# Designing an antibody interface against a DUF3617 family protein

The target is a DUF3617 family protein from *Methylobacterium aquaticum*, and the binder is an antibody Fv. The chemical problem is a mixed surface: arginines and a lysine sit beside acidic residues, small hydrophobic patches and glycines with exposed backbone. A binder has to answer the charges without giving up close contact. Structures and outcomes here are all computed, not measured: a structure prediction model scored each interface, and every effect on binding is read from that. Numbering runs sequentially along each chain.

Target sequence: MIAALALMTTPVLAADPGFVGTWASSSKACKANPNVTGNAAFVIDRAAMYGNEWQCEIKNTVLTGEGGWRVGLACASEGDEYKRRVVWRLVGEKLHQVEGGKIATFTRCAMGDYRGHPKG

Starting design: VH: EVQLVESGGGLVQPGGSLRLSCAASGFTVSNDFMTWVRQAPGKGLEWIGYIDPDDGDTYYASWAKSRSTISRDTSKNTVYLQMGSLRAEDMAVYYCARDDFGDVGYLDAWGQGTTVTVSS VL: AIRMTQSPSSFSASTGDRVTITCQASESINYGLSWYQQKPGKAPKLLIYYASYLRSGVPSRFSGSGSGTDFTLTISSLQPEDFATYYCAQFYNESDNQMVFGGGTKVEIK

Here is the predicted structure of the unmutated complex.
């Protein structure tokens, strides 16, 4: 009789990547009304990055050195469709986004701060 | 651990060609940007080209474009550089390097290089 | 393609010195610049990416600064292991997908 040690490896749902959250260029922008200004909060979840009247589907995510992510995005805005490739990395509590040698830095917003339309 | 091993260097004749290999371990070459760089004796670093992991497209320095081909074999986890019409100025150590950020400026892993000597 | 002018081409320094190396791009590359260290007979080693971000494991005496066209690598207090050749490299390319190295700066022991 073989006494199998049942290591029951249930699938563990992976924690959200660190880029998941509500983000804005500043604390002021976190609370801004997106119907009044384009500089307002936006959301990144596991499948999408979106704000008021724009959205990007996350097509792939590759781990990079320095604890970052290379992310392929398929975006739509004002009827236009386009692709982006960004590198996201957490530096302290901020999200750094690099695209084409340009660096944007985002502050994490409170979950309820996003005031745009839910993604589609 | 990440390792890159170049091979295929040696003595070649002017007008001849080279085919260099870069065998990778510790990562999958089709996930990252793979780059070739050379260095002539006593000279600086000179970029040759890279292969984009997402679509397999290749890009070259202007001087290399007409006589160089970068390719990959994912089943062997290997990247290749083929260069024809060799001249004395092609004598160099040839390096391969990995860029997992996708910005080609983050070459975080390098091989030890393979030496190509060009003589009559 | 963008030209990178790196200066000086070489200089002598003593342990403990503050060392400054510059790179100038022929046109704006935003923050698309990296710095590499190379010792004789070895492959280059990445120090700094995106102009100012220090690679993990690189000593904090190394720092980078600049954006656009003018970039600086600083070693705040030179150590014996820092005598090497340093290269900047640009990778920013909205249209050409090019990478260009600077000519290098050799830091020699005085």
């Amino acid at each position: 009789m073989i006494a199998a040690l049942a290591l029951m490896t249930t699938p563990v749902l992976a924690a959200d990547p660190g880029f998941v959250g509500t983000w804005a260029s500043s604390s002021k922008a976190c609370k801004a009304n997106p119907n009044v200004t384009g500089n307002a909060a936006f959301v990144i979840d596991r499948a999408a990055m979106y704000g008021n009247e724009w959205q990007c589907e996350i097509k792939n995510t590759v781990l990079t050195g320095e604890g970052g992510w290379r992310v392929g995005l398929a975006c739509a805005s004002e009827g236009d469709e386009y692709k982006r490739r960004v590198v996201w990395r957490l530096v302290g509590e901020k999200l750094h986004q690099v695209e084409g040698g340009k660096i944007a830095t985002f502050t994490r917003c409170a979950m309820g701060d996003y005031r745009g339309h839910p993604k589609g | 651990e990440v390792q890159l091993v170049e091979s295929g260097g040696g003595l070649v004749q002017p007008g001849g060609s080279l085919r260099l290999s870069c065998a990778a371990s510790g990562f999958t070459v089709s996930n990252d940007f793979m780059t070739w760089v050379r260095q002539a004796p006593g000279k600086g670093l000179e970029w040759i080209g890279y292969i984009d992991p997402d679509d397999g497209d290749t890009y070259y320095a202007s001087w290399a474009k007409s006589r160089s081909t970068i390719s990959r074999d994912t089943s062997k986890n290997t990247v290749y550089l083929q260069m024809g019409s060799l001249r004395a100025e092609d004598m160099a150590v040839y390096y391969c390097a990995r860029d997992d950020f996708g910005d080609v400026g983050y070459l975080d892993a390098w091989g030890q290089g393979t030496t190509v000597t060009v003589s009559s | 393609a963008i030209r990178m002018t790196q200066s000086p081409s070489s200089f002598s320094a003593s342990t403990g010195d503050r060392v400054t190396i510059t790179c100038q791009a022929s046109e704006s590359i935003n923050y698309g610049l990296s710095w590499y260290q190379q010792k004789p007979g070895k492959a280059p080693k990445l120090l700094i990416y995106y102009a100012s971000y220090l690679r993990s494991g690189v000593p904090s005496r190394f720092s980078g600064s600049g954006s656009g066209t003018d970039f600086t690598l600083t070693i705040s207090s030179l150590q014996p292991e820092d005598f090497a050749t340093y290269y900047c490299a640009q990778f920013y390319n909205e249209s050409d997908n090019q990478m260009v190295f600077g000519g290098g700066t050799k830091v020699e022991i005085k």

In the starting model, heavy-chain D32 formed a salt bridge with target R70, while heavy-chain D52 and D54 did the same with target R85. Heavy-chain F101 lay against T64, G65, E66 and V87 of the target. Light-chain tyrosines covered much of the rest, including target V98, H96 and I103.

## 1. Light-chain Y31I and Y50S

Introduce Y31I and Y50S together and what you get is a large predicted decline in binding. In the best design so far, light-chain Y31 (CDR-L1) shared a backbone-to-backbone hydrogen bond with target G101 and rested on I103, while light-chain Y50 (CDR-L2) covered V98. The model found no reliable placement for the variant, so its new contacts can't be read. Losing two aromatic side chains may have cost too much surface, but the pair doesn't show which loss mattered. Neither mutation was kept.

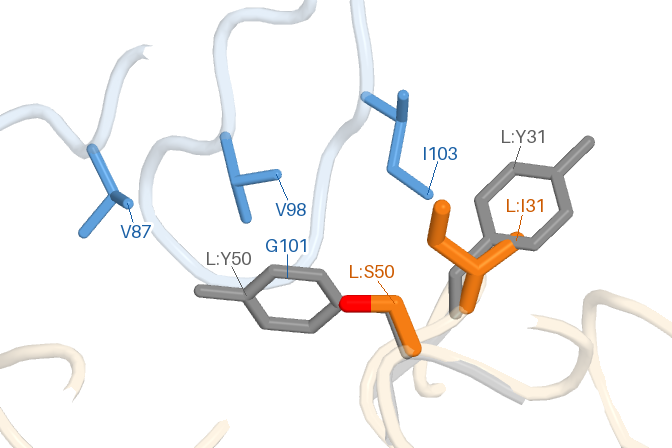
Light-chain Y31I and Y50S, the variant laid onto the earlier design's pose, with old side chains in gray, new ones in orange and target residues V87, V98, G101 and I103 in blue. Only one of the repeated predictions is pictured each time, with dashes for its possible hydrogen bonds; a bond that most other predictions lack is treated as absent in the text.

## 2. Heavy-chain D52Y and light-chain Y31D

D52Y with Y31D yields a binder that, compared to the best design so far, was predicted to grip the target far less firmly. Heavy-chain D52 (CDR-H2) had paired its negative charge with target R85, and light-chain Y31 had touched G101 and I103. Again the modelled complex had no dependable arrangement. Tyrosine can't replace the charge of D52, and aspartate is a poor match for hydrophobic I103, so either change could plausibly have hurt. Both were dropped.

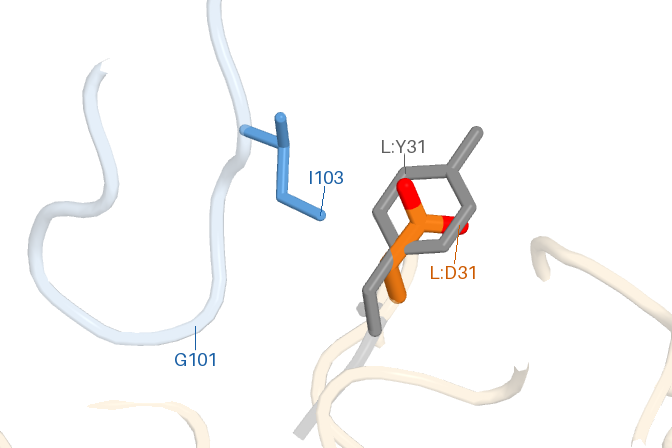
Light-chain Y31D beside target residues G101 and I103.

## 3. Heavy-chain D103E and V104P, light-chain N30D

The variant with D103E, V104P and N30D showed improved predicted binding to the target. Heavy-chain D103 (CDR-H3) had come only marginally close to target V98; E103's side chain hydrogen-bonded to the backbone of G100 and G101. Light-chain N30 (CDR-L1) had touched G101 and K102, and D30 kept the K102 contact. Heavy-chain position 104 had no steady contact before or after. Some heavy-chain contacts with R70 and T64 disappeared, so the gain wasn't free. The longer acid at 103 probably helped by reaching further, though the three mutations weren't separated. All three were carried forward.

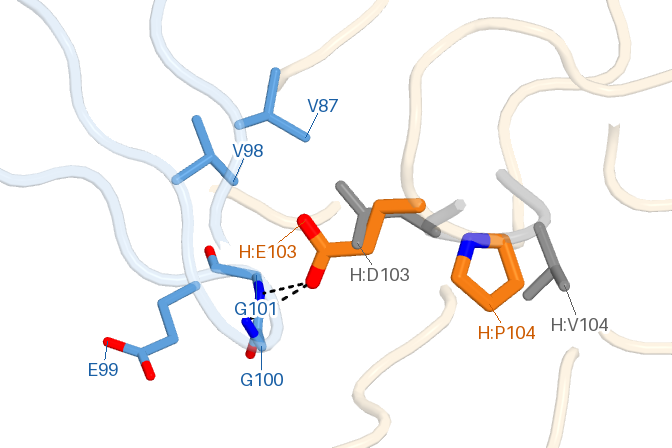
Heavy-chain D103E and V104P near target residues V87, V98, E99, G100 and G101.

## 4. Light-chain Y31G and Y92Q

Introduce Y31G and Y92Q and what you get is no clear predicted shift in binding. Light-chain Y31 had lain against target I103, which G31 scarcely reached. Light-chain Y92 (CDR-L3) had covered K102, and Q92 made no lasting contact. Elsewhere, light-chain Y50 gained a hydrogen bond to R89 and light-chain Y53 reached V91, which may have offset the losses. With no gain to bank, the best design so far kept both tyrosines.

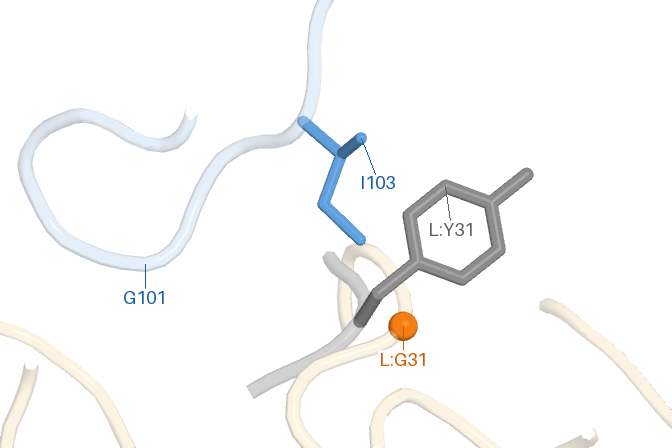
Light-chain Y31G beside target residues G101 and I103.

## 5. Light-chain Y50W

Y50W yields a binder that, compared to the best design so far, was predicted to grip the target more firmly. Light-chain Y50 had covered V98 and I103 of the target; W50 kept both and added V87. Light-chain D30 also gained a salt bridge with K102, while heavy-chain E103 lost its bond to G101 but kept the one to G100. As the only mutation, Y50W gets the credit, and the likely reason is tryptophan's larger aromatic surface over a hydrophobic patch. It was carried forward.

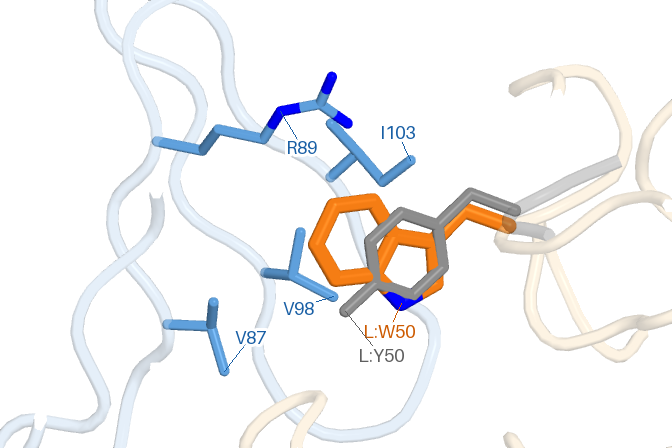
Light-chain Y50W over target residues V87, R89, V98 and I103.

## 6. Heavy-chain N31K and light-chain Y31M

The variant with N31K and Y31M showed reduced predicted binding to the target. Yet heavy-chain K31 (CDR-H1) kept the backbone hydrogen bond that N31 had made to target R70, and light-chain M31 kept Y31's contacts with G101 and I103. Light-chain E94 even gained a salt bridge with K102. The listed contacts therefore don't explain the drop; one possibility is that a lysine beside R70 put two positive charges close together. Neither mutation was kept.

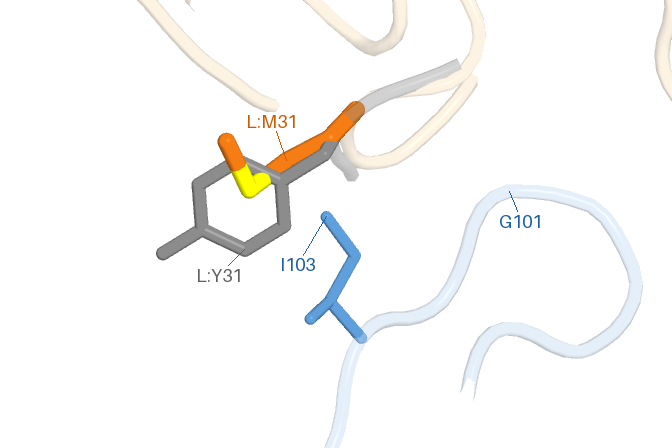
Light-chain Y31M beside target residues G101 and I103.

## 7. Light-chain Y92E

Introduce Y92E and what you get is a large predicted decline in binding. Light-chain Y92 had hydrogen-bonded to target K102 and lain against it. On charge alone, glutamate looks suited to a lysine, but E92 formed no steady contact. Heavy-chain F33 also came away from R85, heavy-chain E103 lost its bond to G100, and light-chain D30 no longer lay against K102. Those wider losses probably mattered more than the missing tyrosine contact, since Q92 had lost that contact too without a clear penalty. Y92 stayed.

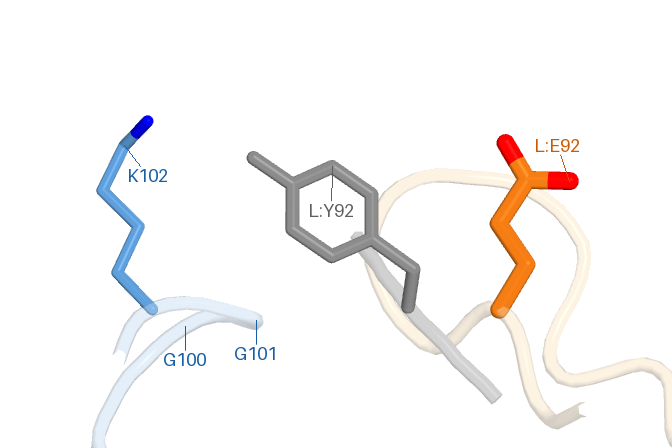
Light-chain Y92E near target residues G100, G101 and K102.

## 8. Heavy-chain D100G and F101R, light-chain Y53W

D100G, F101R and Y53W together yield a binder that was predicted to grip the target far less firmly than the best design so far. Heavy-chain D100 (CDR-H3) had bonded to the backbone of target G65; G100 made backbone bonds to T64 and E66 instead. Heavy-chain F101 had lain against E66. R101 still did, but it also sat close to R89, another positive charge. Light-chain W53 kept H96 and added V91, but lost Y53's hydrogen bond to H96. The arginine repulsion is a reasonable suspect, though not an isolated one. All three were dropped.

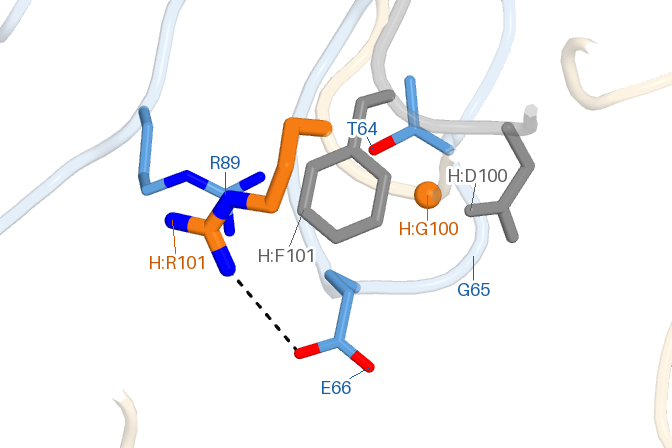
Heavy-chain D100G and F101R near target residues T64, G65, E66 and R89.

## 9. Heavy-chain F33Y

The F33Y variant showed reduced predicted binding to the target. Heavy-chain F33 (CDR-H1) had laid its ring against target R85; Y33 formed a hydrogen bond to R85 in its place. The added hydroxyl apparently didn't repay the lost ring contact, even though light-chain Y53 gained contact with I103. F33 stayed.

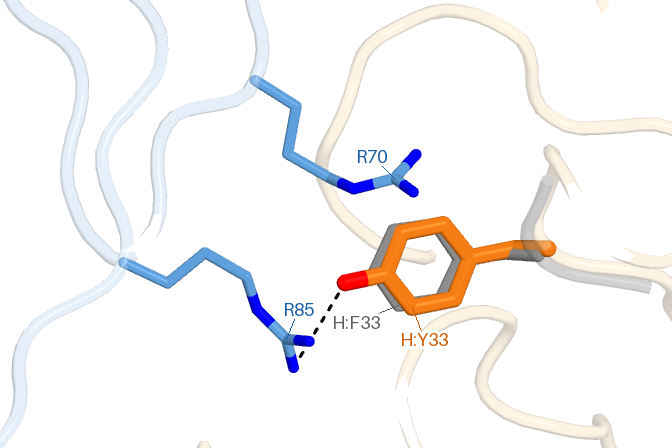
Heavy-chain F33Y beside target residues R70 and R85.

## 10. Heavy-chain F101L and D108S

Introduce F101L and D108S and what you get is a predicted improvement in binding. Heavy-chain F101 had touched target E66; the smaller L101 touched both G65 and E66. Position 108 had no steady contact before or after. Nearby, heavy-chain F33 regained R70, heavy-chain E103 reached E99 and light-chain Y53 reached I103. A compact hydrophobic side chain may have let the loop settle more closely, but the two mutations weren't tested apart. Both were carried forward.

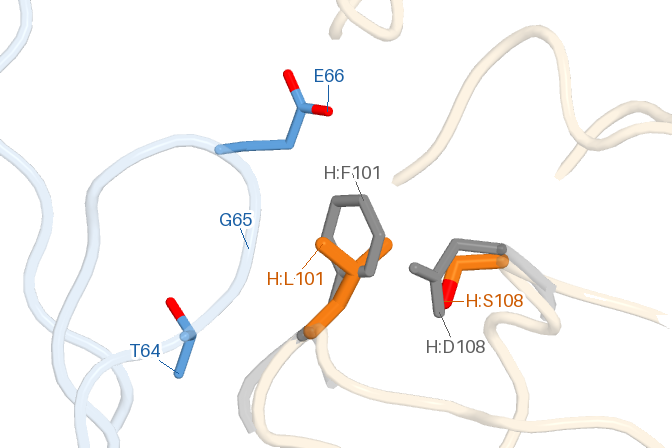
Heavy-chain F101L and D108S near target residues T64, G65 and E66.

## 11. Heavy-chain P53Q

P53Q yields a binder that, compared to the best design so far, was predicted to grip the target less firmly. Heavy-chain P53 (CDR-H2) had rested on target R70, and Q53 still did. The visible loss was next door, where heavy-chain F33 came away from both R70 and R85. Proline's rigidity may have helped hold that arrangement. P53 stayed.

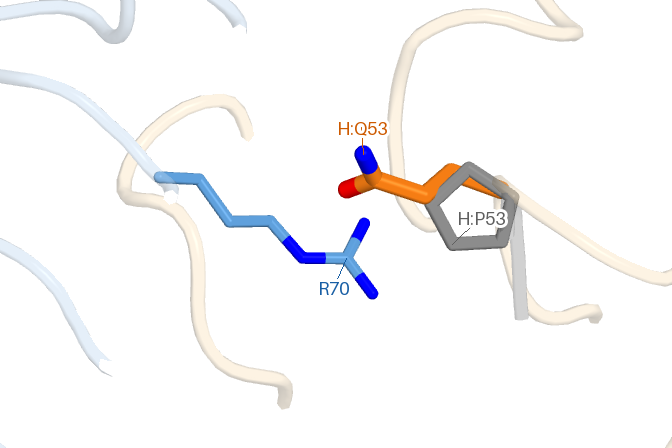
Heavy-chain P53Q beside target residue R70.

## 12. Heavy-chain G102Y and P104R, light-chain Y31A

The variant with G102Y, P104R and Y31A showed far weaker predicted binding to the target. Heavy-chain G102 (CDR-H3) had sat at the edge of contact with target T64, R70, R85 and V87, P104 had touched nothing steadily, and light-chain Y31 had held G101 and I103. The model couldn't place this variant with any confidence. A bulky tyrosine at 102 may have been too large for the space, but the mutations can't be told apart. None was kept.

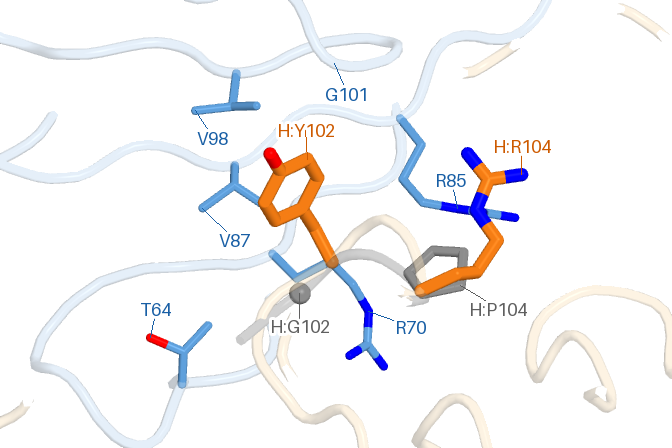
Heavy-chain G102Y and P104R near target residues T64, R70, R85, V87, V98 and G101.

## 13. Light-chain D30Y, Y49A and Y53S

Introduce D30Y, Y49A and Y53S and what you get is a predicted decline in binding. Light-chain D30 had formed a salt bridge with target K102; Y30 only lay against it. Light-chain Y49 (framework) had touched E66 and hydrogen-bonded to R89, and A49 did neither. Light-chain Y53 had bonded to H96 and covered I103, while S53 hardly reached R89. A new salt bridge from light-chain R55 to E66 evidently didn't compensate. Lost charge pairing and lost aromatic surface both fit, in unknown shares. All three were dropped.

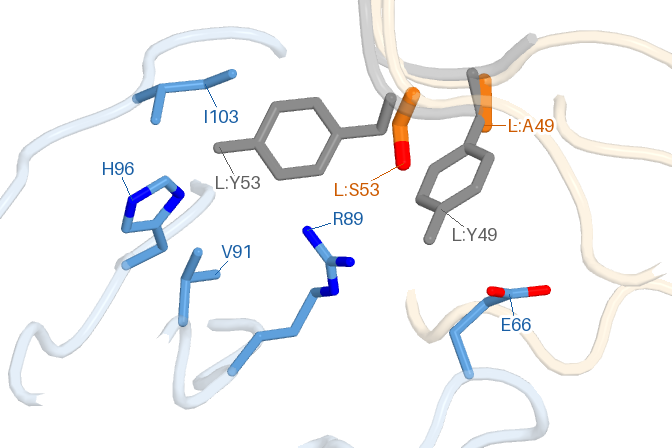
Light-chain Y53S and Y49A near target residues E66, R89, V91, H96 and I103.

## 14. Light-chain Y92V

Y92V yields a binder that was predicted to grip the target about as firmly as the best design so far. Light-chain Y92 had lain against target G100 and hydrogen-bonded to K102; V92 made no steady contact. Those contacts seem to have contributed little, perhaps because light-chain D30 already answered K102's charge. Y92 was retained.

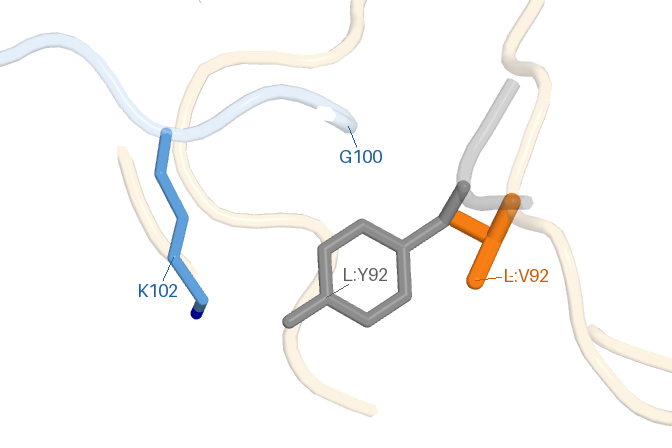
Light-chain Y92V beside target residues G100 and K102.

## The final design and what this target wants

The best design overall was the one reached with F101L and D108S. It also carried heavy-chain D103E and V104P and light-chain N30D and Y50W, and was predicted to bind far better than the start.

Final design: VH: EVQLVESGGGLVQPGGSLRLSCAASGFTVSNDFMTWVRQAPGKGLEWIGYIDPDDGDTYYASWAKSRSTISRDTSKNTVYLQMGSLRAEDMAVYYCARDDLGEPGYLSAWGQGTTVTVSS VL: AIRMTQSPSSFSASTGDRVTITCQASESIDYGLSWYQQKPGKAPKLLIYWASYLRSGVPSRFSGSGSGTDFTLTISSLQPEDFATYYCAQFYNESDNQMVFGGGTKVEIK

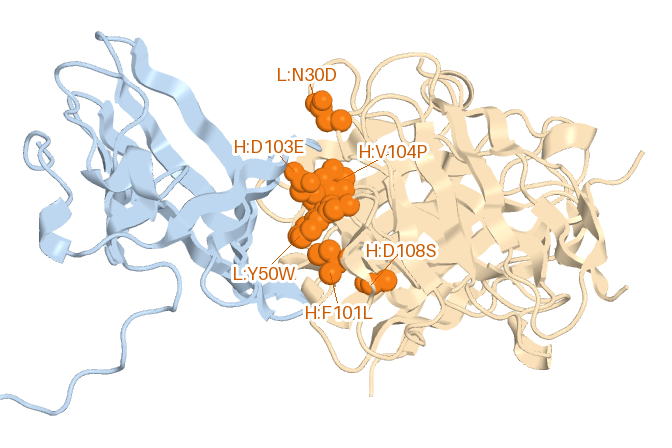
The whole final complex, with the target in pale blue, the binder in pale orange and the side chains that differ from the start as orange spheres.

The predictions favor acids facing the target's positive charges: heavy-chain D52 and D54 toward R85, and light-chain D30 toward K102. D52 and D30 were only replaced alongside other residues, so their individual worth is unproven. Heavy-chain E103 suits the G100 backbone, again with shared credit.

The clearest single lesson is light-chain position 50, where a broad aromatic side chain suited V87 and V98. Heavy-chain 33 favored phenylalanine over tyrosine, and heavy-chain 53 favored proline over glutamine. At heavy-chain 101, a compact hydrophobic residue looks suitable, while arginine near R89 looks risky.

Light-chain Y31 is a sensible residue to keep, but every replacement there came with another mutation, and glycine was roughly neutral in its pair. Light-chain 92 tolerated valine, and glutamine in a pair, but not glutamate. So avoid adding positive charge near the target's arginines, and don't assume that an acid near a lysine will find it.